# Tuning a minibinder against an NTP pyrophosphohydrolase-like domain

The target is an NTP pyrophosphohydrolase-like domain, and the binder is a helical protein of 78 residues.

Target sequence: MSLENTKKWFEAAIPEPTIEQACIQVGCHLEEVAEMLAATGDSNAMEVLENVANHYKTLNEHYLSSVELTQPEHKQELLDSLADQIVTAVGVAHMMGFDILGALDEVNRSNFSKLENGKPVFDANGKITKGKNYIKPDLKRFV

Starting binder: RRRELSPEGRAFLDRQMARFNAVADAPRDRYEEGLRELAEIRRDLDAYPEVNSGLILLMAGVEQLQSMVRAARERAAR

Folding the sequences together gives this model.
Amino acid sequence: MSLENTKKWFEAAIPEPTIEQACIQVGCHLEEVAEMLAATGDSNAMEVLENVANHYKTLNEHYLSSVELTQPEHKQELLDSLADQIVTAVGVAHMMGFDILGALDEVNRSNFSKLENGKPVFDANGKITKGKNYIKPDLKRFV
Amino acid sequence: RRRELSPEGRAFLDRQMARFNAVADAPRDRYEEGLRELAEIRRDLDAYPEVNSGLILLMAGVEQLQSMVRAARERAAR
């Protein structure tokens, strides 16, 4: 249910994704990993990963080309990795005693609040950004 | 503190990140210059005596960028 709603969020926000949007999304994903590093106190690794994430988010030509030229056999490897990333993220939350399903529901609510009149808002690089009704997630009750 | 670089190590990390970004932002047809600089960055990271997760992660980023620049050169080959 929660993961299904996350997928519905992306279907509503980006119904026909471009390769540039895929590249930006890779950067957004790496930025979330950088935030995990910051949360565990590793600010040096966080800054390095944020730097790489920014190259994806700003469509640096090398990083965009890497995403653009992913071959069929590497697409399967990418999908396998993404599935494992979801599983292991749930695993971390479980081992830490977090309510990950409740937290994901709250993140979904927050993401949907980014829309204006049911439509996405984009920054200069084509990244989804916050509409005027945005309400950030509050995860305190799920820790 | 755990995971903290010395002030000297932090300055080193910042310099290597700046070198890395200069390669990433350079015109793509500068393949050989970029690959030479990345090899030097890798050598300098490998030789640096402090062990730190940021330096290790930057090495991985350098190796990734090397691969991407090589691929771009191969695609542009006549």

The site is a mostly helical stretch of the target from Asp42 to Leu69. Nonpolar Ala45, Val48, Leu49 and Val52 lie between a polar end (Asp42, Asn44, Glu47) and a patch including His55, Asn60, His62 and Tyr63.

All structures and effects on binding here come from computation, not experiment. Each candidate mutates the working design, the best binder so far, and is compared with it.

## Candidate 1

What does p.Arg3Phe/p.Arg28Leu/p.Gln64His do to the starting binder?

Computed binding goes down. In a binder loop, Leu28 keeps arginine's contact with target Glu61 and adds His62, while binder Arg75 gains a hydrogen bond to target Ser65. Phe3 only grazes target Asn44. On the third helix, His64 loses glutamine's hydrogen bond to target Tyr56, which may outweigh the gains. The starting binder remains the working design.

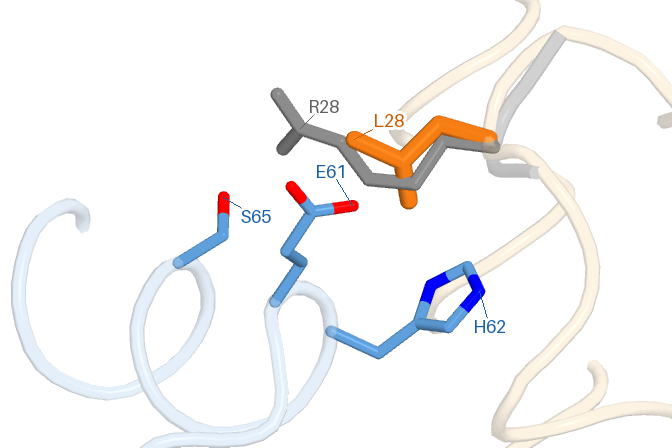
The p.Arg28Leu mutation near target Glu61, His62 and Ser65, with the old side chain gray, the new one orange and target residues blue. The close-ups each come from a single predicted structure, whose polar contacts are dashed; the text counts only contacts that most of the models share.

## Candidate 2

How does p.Leu13Phe/p.Leu57Ile/p.Leu58Ala fare?

It is predicted to destabilize the complex severely, and no reliable binding arrangement emerges. All three leucines ordinarily rest against target Val48, with Leu57 also covering Ala45 and Leu49. Enlarging one, shifting another's branch and shortening the third plausibly spoils this hydrophobic fit.

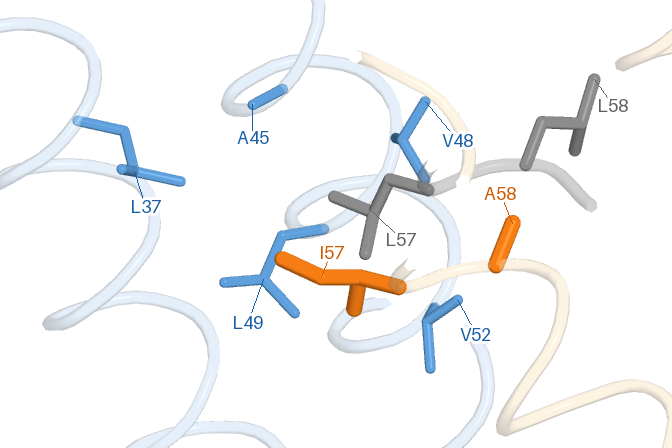
Binder p.Leu57Ile/p.Leu58Ala near target Ala45, Val48 and Leu49.

## Candidate 3

What follows from p.Arg10Leu/p.Ala24Gln/p.Leu57Glu?

The predicted effect is strongly negative, leaving the binder's placement uncertain. Leucine cannot reproduce Arg10's salt bridge to target Glu47, and Glu57 would bring a charge to the nonpolar patch, where burying it is costly. Gln24 adds bulk where alanine makes a backbone hydrogen bond with target Asn60.

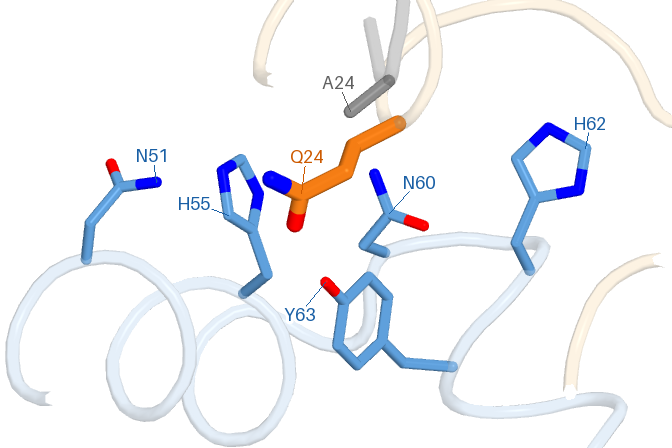
Binder p.Ala24Gln near target His55, Asn60, His62 and Tyr63.

## Candidate 4

How does the complex respond to p.Glu4Tyr/p.Ala24Gln/p.Gln64Glu?

Computed binding falls steeply, with no dependable model of the complex. Binder Glu4 only skims target Asn44, so it has little contact to lose. Likelier causes are the polar bulk of Gln24 or the charge of Glu64, which replaces the neutral partner of target Tyr56.

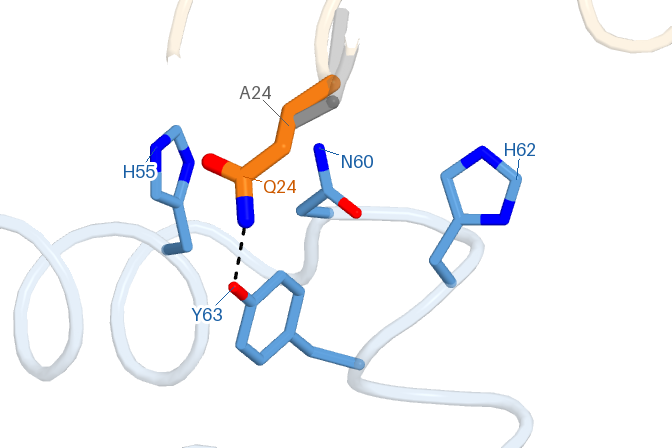
Binder p.Ala24Gln beside target His55, Asn60, His62 and Tyr63.

## Candidate 5

What is the effect of p.Phe20Leu/p.Ala24Leu/p.Arg28Asp?

The set is predicted to be very harmful, and the binder finds no convincing position. Asp28 would put a negative charge beside target Glu61, inviting repulsion. Leu20 removes a ring that lightly touches target Asn51, His55 and Tyr63. Leu24's own effect cannot be separated from these.

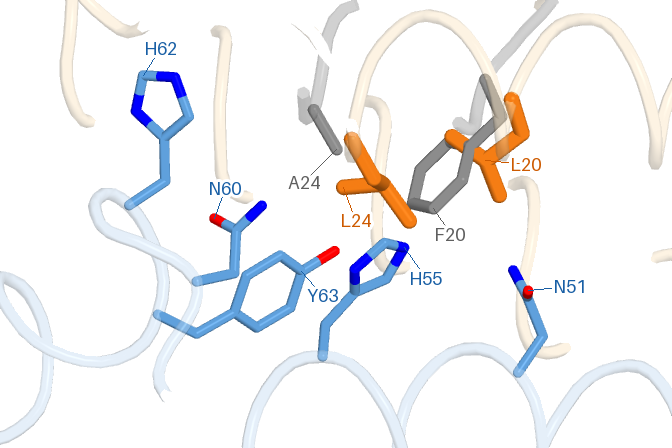
Binder p.Phe20Leu/p.Ala24Leu, overlaid on the working design's pose near target Asn51, His55 and Tyr63.

## Candidate 6

Where does p.Phe20His/p.Asn21Ser/p.Ser53Leu lead?

Computed binding drops sharply, and the docking becomes unreliable. In the working design, Asn21 hydrogen-bonds to target Asn51 and His55, and Ser53 to target Asp42. Ser21 may be too short to substitute, Leu53 has no hydroxyl, and His20 makes the ring more polar.

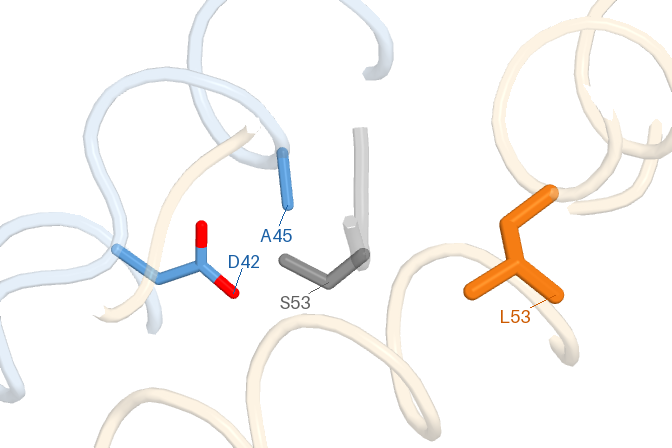
Binder p.Ser53Leu, overlaid on the working design's pose near target Asp42 and Ala45.

## Candidate 7

What happens with p.Arg3His/p.Leu5Tyr/p.Val69Ser?

These mutations are predicted to destabilize the complex greatly, and no trustworthy arrangement remains. In the binder's opening loop, Leu5 lies against target Asn44, where tyrosine might fit poorly. Binder Arg3 and Val69 only brush the target, so contacts explain little of the drop.

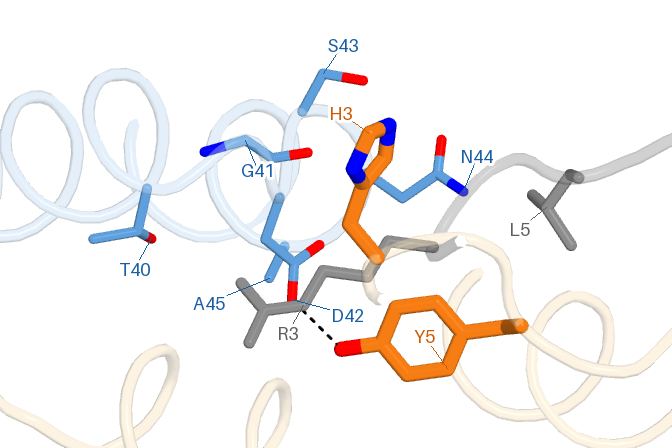
Binder p.Arg3His/p.Leu5Tyr near target Asp42, Ser43 and Asn44.

## Candidate 8

How does p.Ala24Leu/p.Gly54Ala/p.Leu57Phe compare?

The predicted effect is heavily negative. Ala54 now presses on target Asn44 and Ala45, and Phe57 trades target Leu49 for Leu37. Leu24 reaches target His55 and Tyr63, but the hydrogen bonds from binder positions 24 and 25 to target Asn60 disappear. Extra bulk on the third helix may shift how the binder sits.

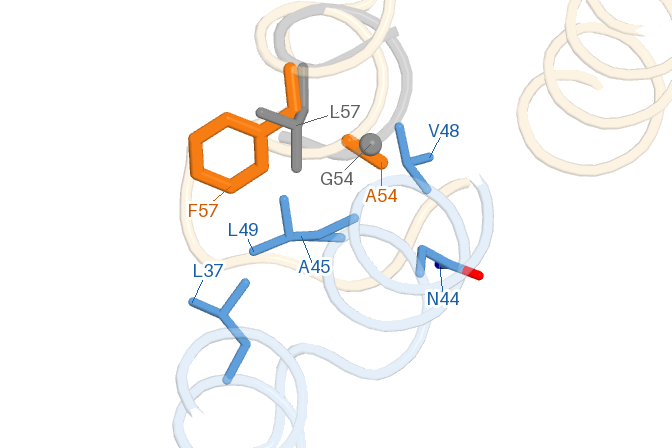
Binder p.Gly54Ala/p.Leu57Phe near target Leu37, Asn44, Ala45 and Val48.

## Candidate 9

What comes of p.Leu5Lys/p.Phe20Arg/p.Ser53Lys?

They are predicted to be highly harmful, with no clear binding position. Lys53 might seem suited to target Asp42, but its long chain may not fit where serine makes a hydrogen bond. The other two mutations put charges in place of hydrophobic groups beside target Asn44 and Tyr63.

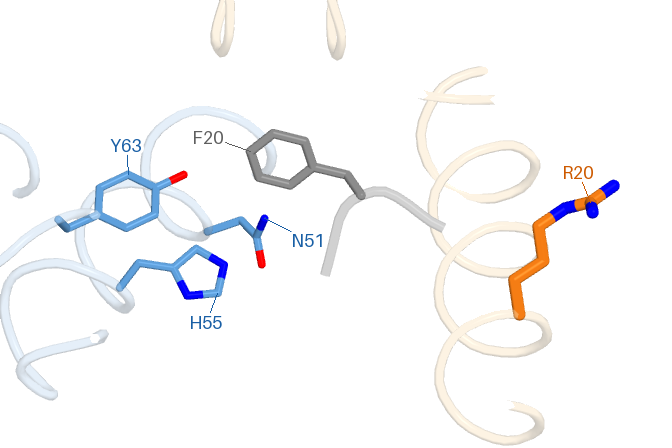
Binder p.Phe20Arg, overlaid on the working design's pose near target Asn51, His55 and Tyr63.

## Candidate 10

What does p.Arg3Phe/p.Arg28Leu/p.Met68Ile do?

Computed binding goes up, and this becomes the working design. Phe3 settles against target Asp42 and makes a backbone hydrogen bond with Asn44. Leu28 contacts target Glu61 and His62, adding a backbone hydrogen bond with Glu61. Ile68 keeps methionine's target partners, His62, Tyr63 and Ser66.

Elsewhere, binder Phe20 gains target Val52 and binder Ala24 gains target His55 and His62, although binder Asp25 loses its bond to target Asn60. Candidate 1 shares two of these mutations, so the difference lies in keeping Gln64, adding Ile68, or both.

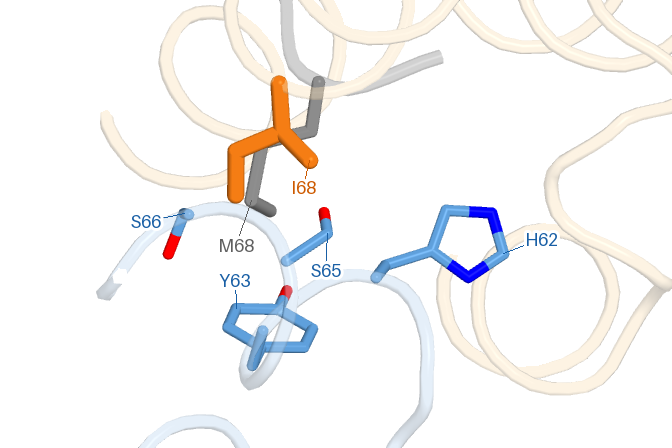
Binder p.Met68Ile near target His62, Tyr63 and Ser66.

## Candidate 11

How does p.Leu5Arg/p.Arg10Met/p.Leu13Val affect the complex?

It is predicted to destabilize it substantially. Met10 still touches target Asn44 but lacks arginine's hydrogen bond to it and salt bridge to Glu47. The shorter Val13 hardly reaches target Asn44 and Val48, and Arg5 slips off Asn44. Binder Phe3 and Phe20 also lose contacts, suggesting wider loosening.

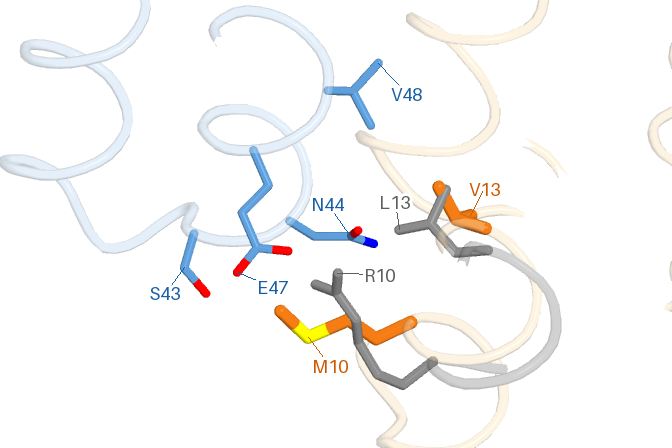
Binder p.Arg10Met/p.Leu13Val near target Asn44, Glu47 and Val48.

## Candidate 12

What results from p.Ala24Leu/p.Tyr48His/p.Ile56Asp?

The predicted effect is positive, and all three mutations join the working design. Leu24 keeps alanine's backbone hydrogen bonds with target Asn60 and His62 while nestling among His55, Asn60, His62 and Tyr63. Binder Leu65 loses its contact with target Tyr63.

Binder positions 48 and 56 make no lasting target contact before or after, so leucine filling this ring-lined patch is the likeliest explanation. It is not isolated, however, and candidates 5 and 8 show that its company matters.

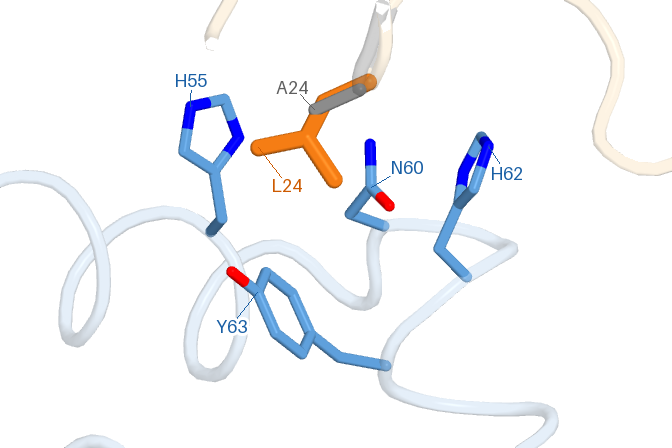
Binder p.Ala24Leu among target His55, Asn60, His62 and Tyr63.

## Candidate 13

How does p.Phe20Tyr/p.Leu24Gln/p.Leu28His perform?

Computed binding plunges, and the binder's placement is unresolved. Tyr20 brings a hydroxyl near nonpolar target Val52, while Gln24 and His28 replace the leucines against target His62. Making all three more polar probably weakens hydrophobic packing.

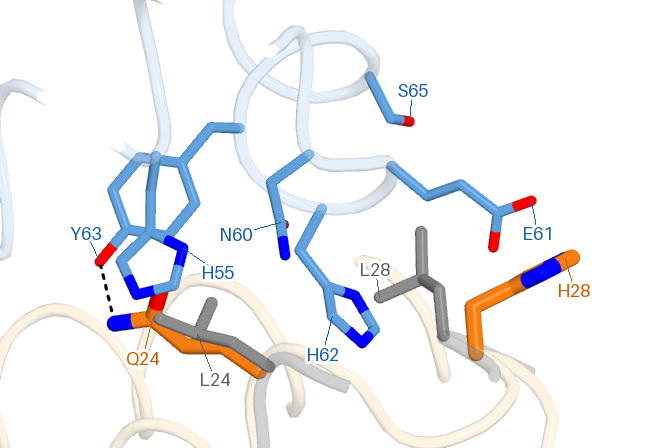
Binder p.Leu24Gln/p.Leu28His near target His55, Glu61, His62 and Tyr63.

## Candidate 14

What is the outcome of p.Leu5Phe/p.Phe20Asn/p.Val69Ala?

The combination is predicted to be very harmful and yields no credible docking. Small, polar Asn20 is a poor substitute for the ring against target Val52. Phe5 may crowd target Asn44, while Ala69 shortens a binder side chain that only grazes target His62.

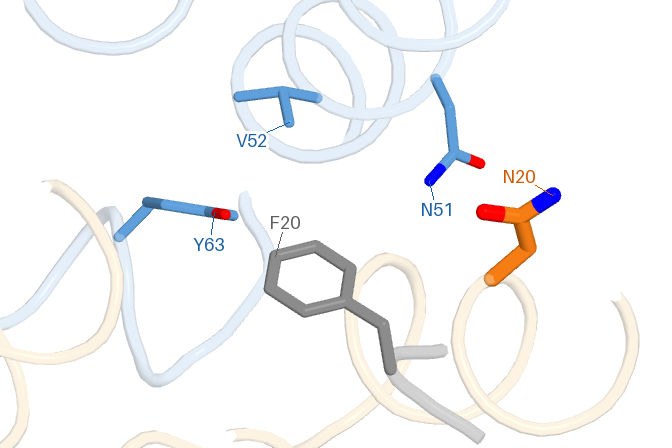
Binder p.Phe20Asn, overlaid on the working design's pose near target Asn51, Val52 and Tyr63.

## Candidate 15

What changes with p.Phe3Asn/p.Leu58Met/p.Arg75Asn?

Computed binding goes down markedly. Asn3 retains the contacts with target Asp42 and Asn44, and Met58 still meets target Val48, but the shorter Asn75 scarcely reaches target Leu69. Binder Met17, Phe20 and Gln64 lose their links to target Asn51, Val52 and Tyr56, respectively. The local contacts do not explain these wider losses.

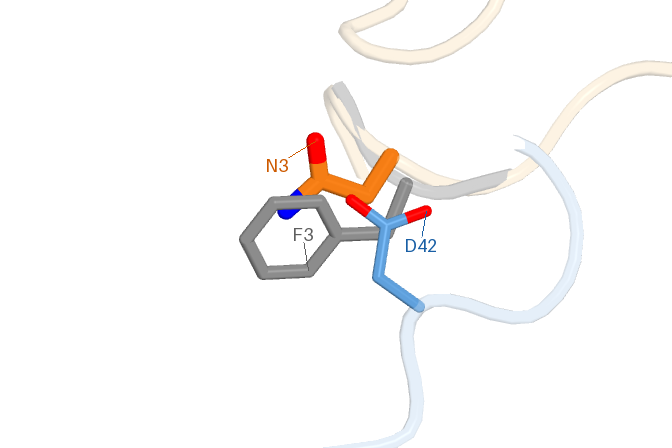
Binder p.Phe3Asn beside target Asp42.

## Candidate 16

How does p.Phe3Tyr/p.Leu24Lys/p.Gln64Asn turn out?

Its predicted effect is strongly negative. Tyr3 makes no stable target contact. Lys24 keeps three of leucine's target neighbors but loses His62. Asn64, one carbon shorter than glutamine, gives up the hydrogen bond to target Tyr56, suggesting that reach matters. Binder Phe20 also leaves target Val52.

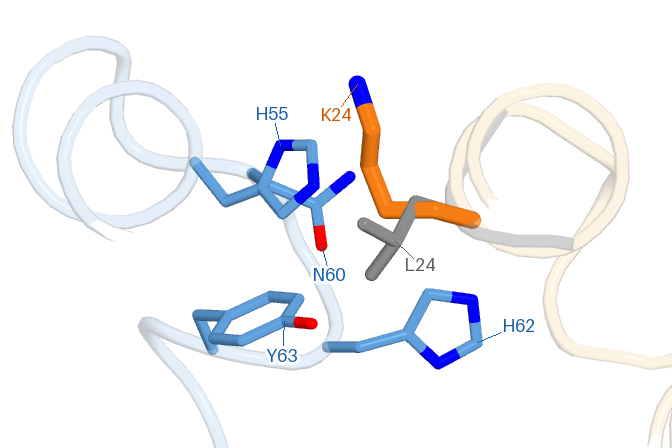
Binder p.Leu24Lys near target His55, Asn60, His62 and Tyr63.

## Candidate 17

What does p.Leu13Ala/p.Phe20Leu/p.Ile68Val bring?

It is predicted to destabilize the complex badly, leaving no reliable arrangement. All three side chains stay nonpolar but shrink. Gaps may open against target Val48, Val52 and the His62 patch, respectively, so hydrophobic character alone seems insufficient.

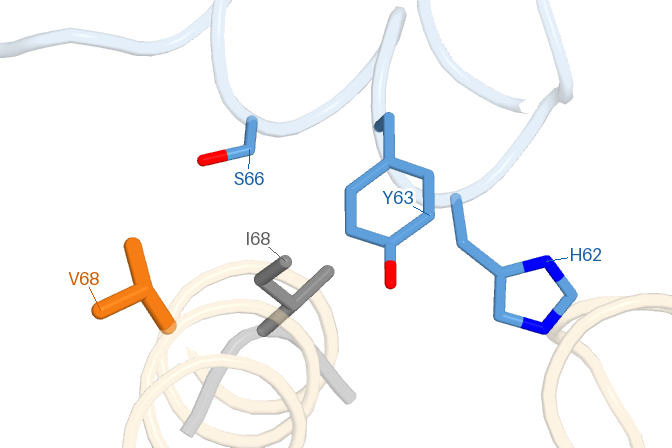
Binder p.Ile68Val, overlaid on the working design's pose near target His62, Tyr63 and Ser66.

## Candidate 18

What follows from p.Glu4Asp/p.Asn21Phe/p.Val23Ile?

Computed binding declines steeply, with the binder's position in doubt. Binder Glu4 and Val23 have only glancing target contacts, and their replacements are conservative. Phe21 is the likelier cause, since its bulky ring cannot reproduce asparagine's hydrogen bond to target Asn51.

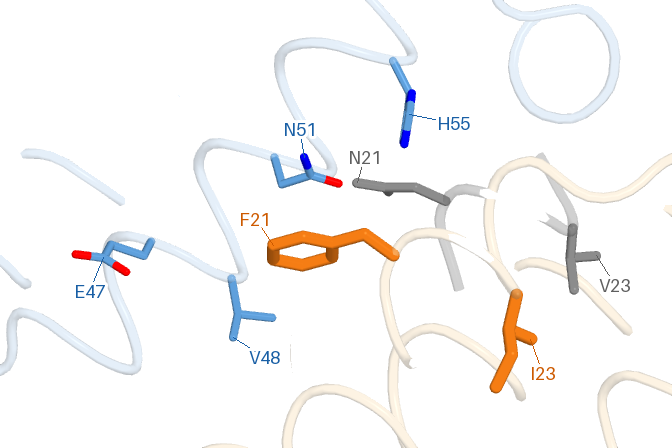
Binder p.Asn21Phe/p.Val23Ile near target Val48, Asn51 and His55.

## The resulting design

Candidate 12 is the best overall, carrying p.Arg3Phe/p.Ala24Leu/p.Arg28Leu/p.Tyr48His/p.Ile56Asp/p.Met68Ile. Its computed binding is far above the starting binder's, and its interface is modelled with confidence.

Final binder: RRFELSPEGRAFLDRQMARFNAVLDAPLDRYEEGLRELAEIRRDLDAHPEVNSGLDLLMAGVEQLQSIVRAARERAAR

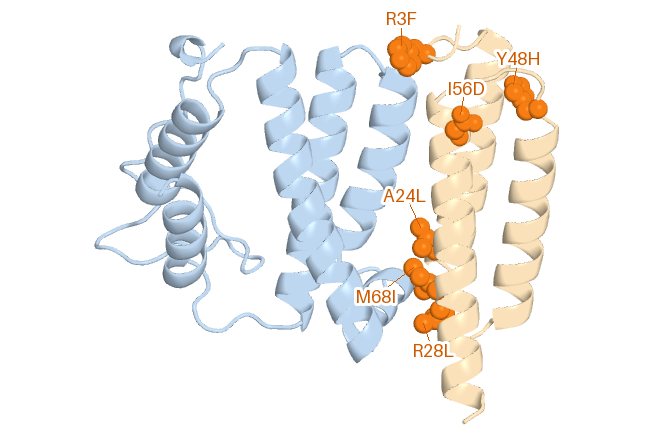
The whole final complex, with the target pale blue, the binder pale orange and side chains that differ from the start as orange spheres.

## What this target wants

Because the mutations come in groups, preferences at single positions are inferences. The predictions favor a close hydrophobic fit, with binder Leu13, Met17, Leu57 and Leu58 around target Val48, and binder Phe20 against target Val52. Around target His62, they favor aliphatic side chains: binder Leu24, Leu28, Leu65 and Ile68. At the edges, binder Phe3 and Leu5 cover target Asp42 and Asn44, and the long binder Arg75 reaches target Leu69.

The favored polar pairs, binder residue first, are Arg10 with Glu47, Asn21 with Asn51, Ser53 with Asp42, and Gln64 with Tyr56.

The predictions argue against breaking those pairs, shrinking the hydrophobic contacts, adding bulk at binder positions 54 and 57 together, or putting polar or charged side chains at binder positions 20, 24 and 57.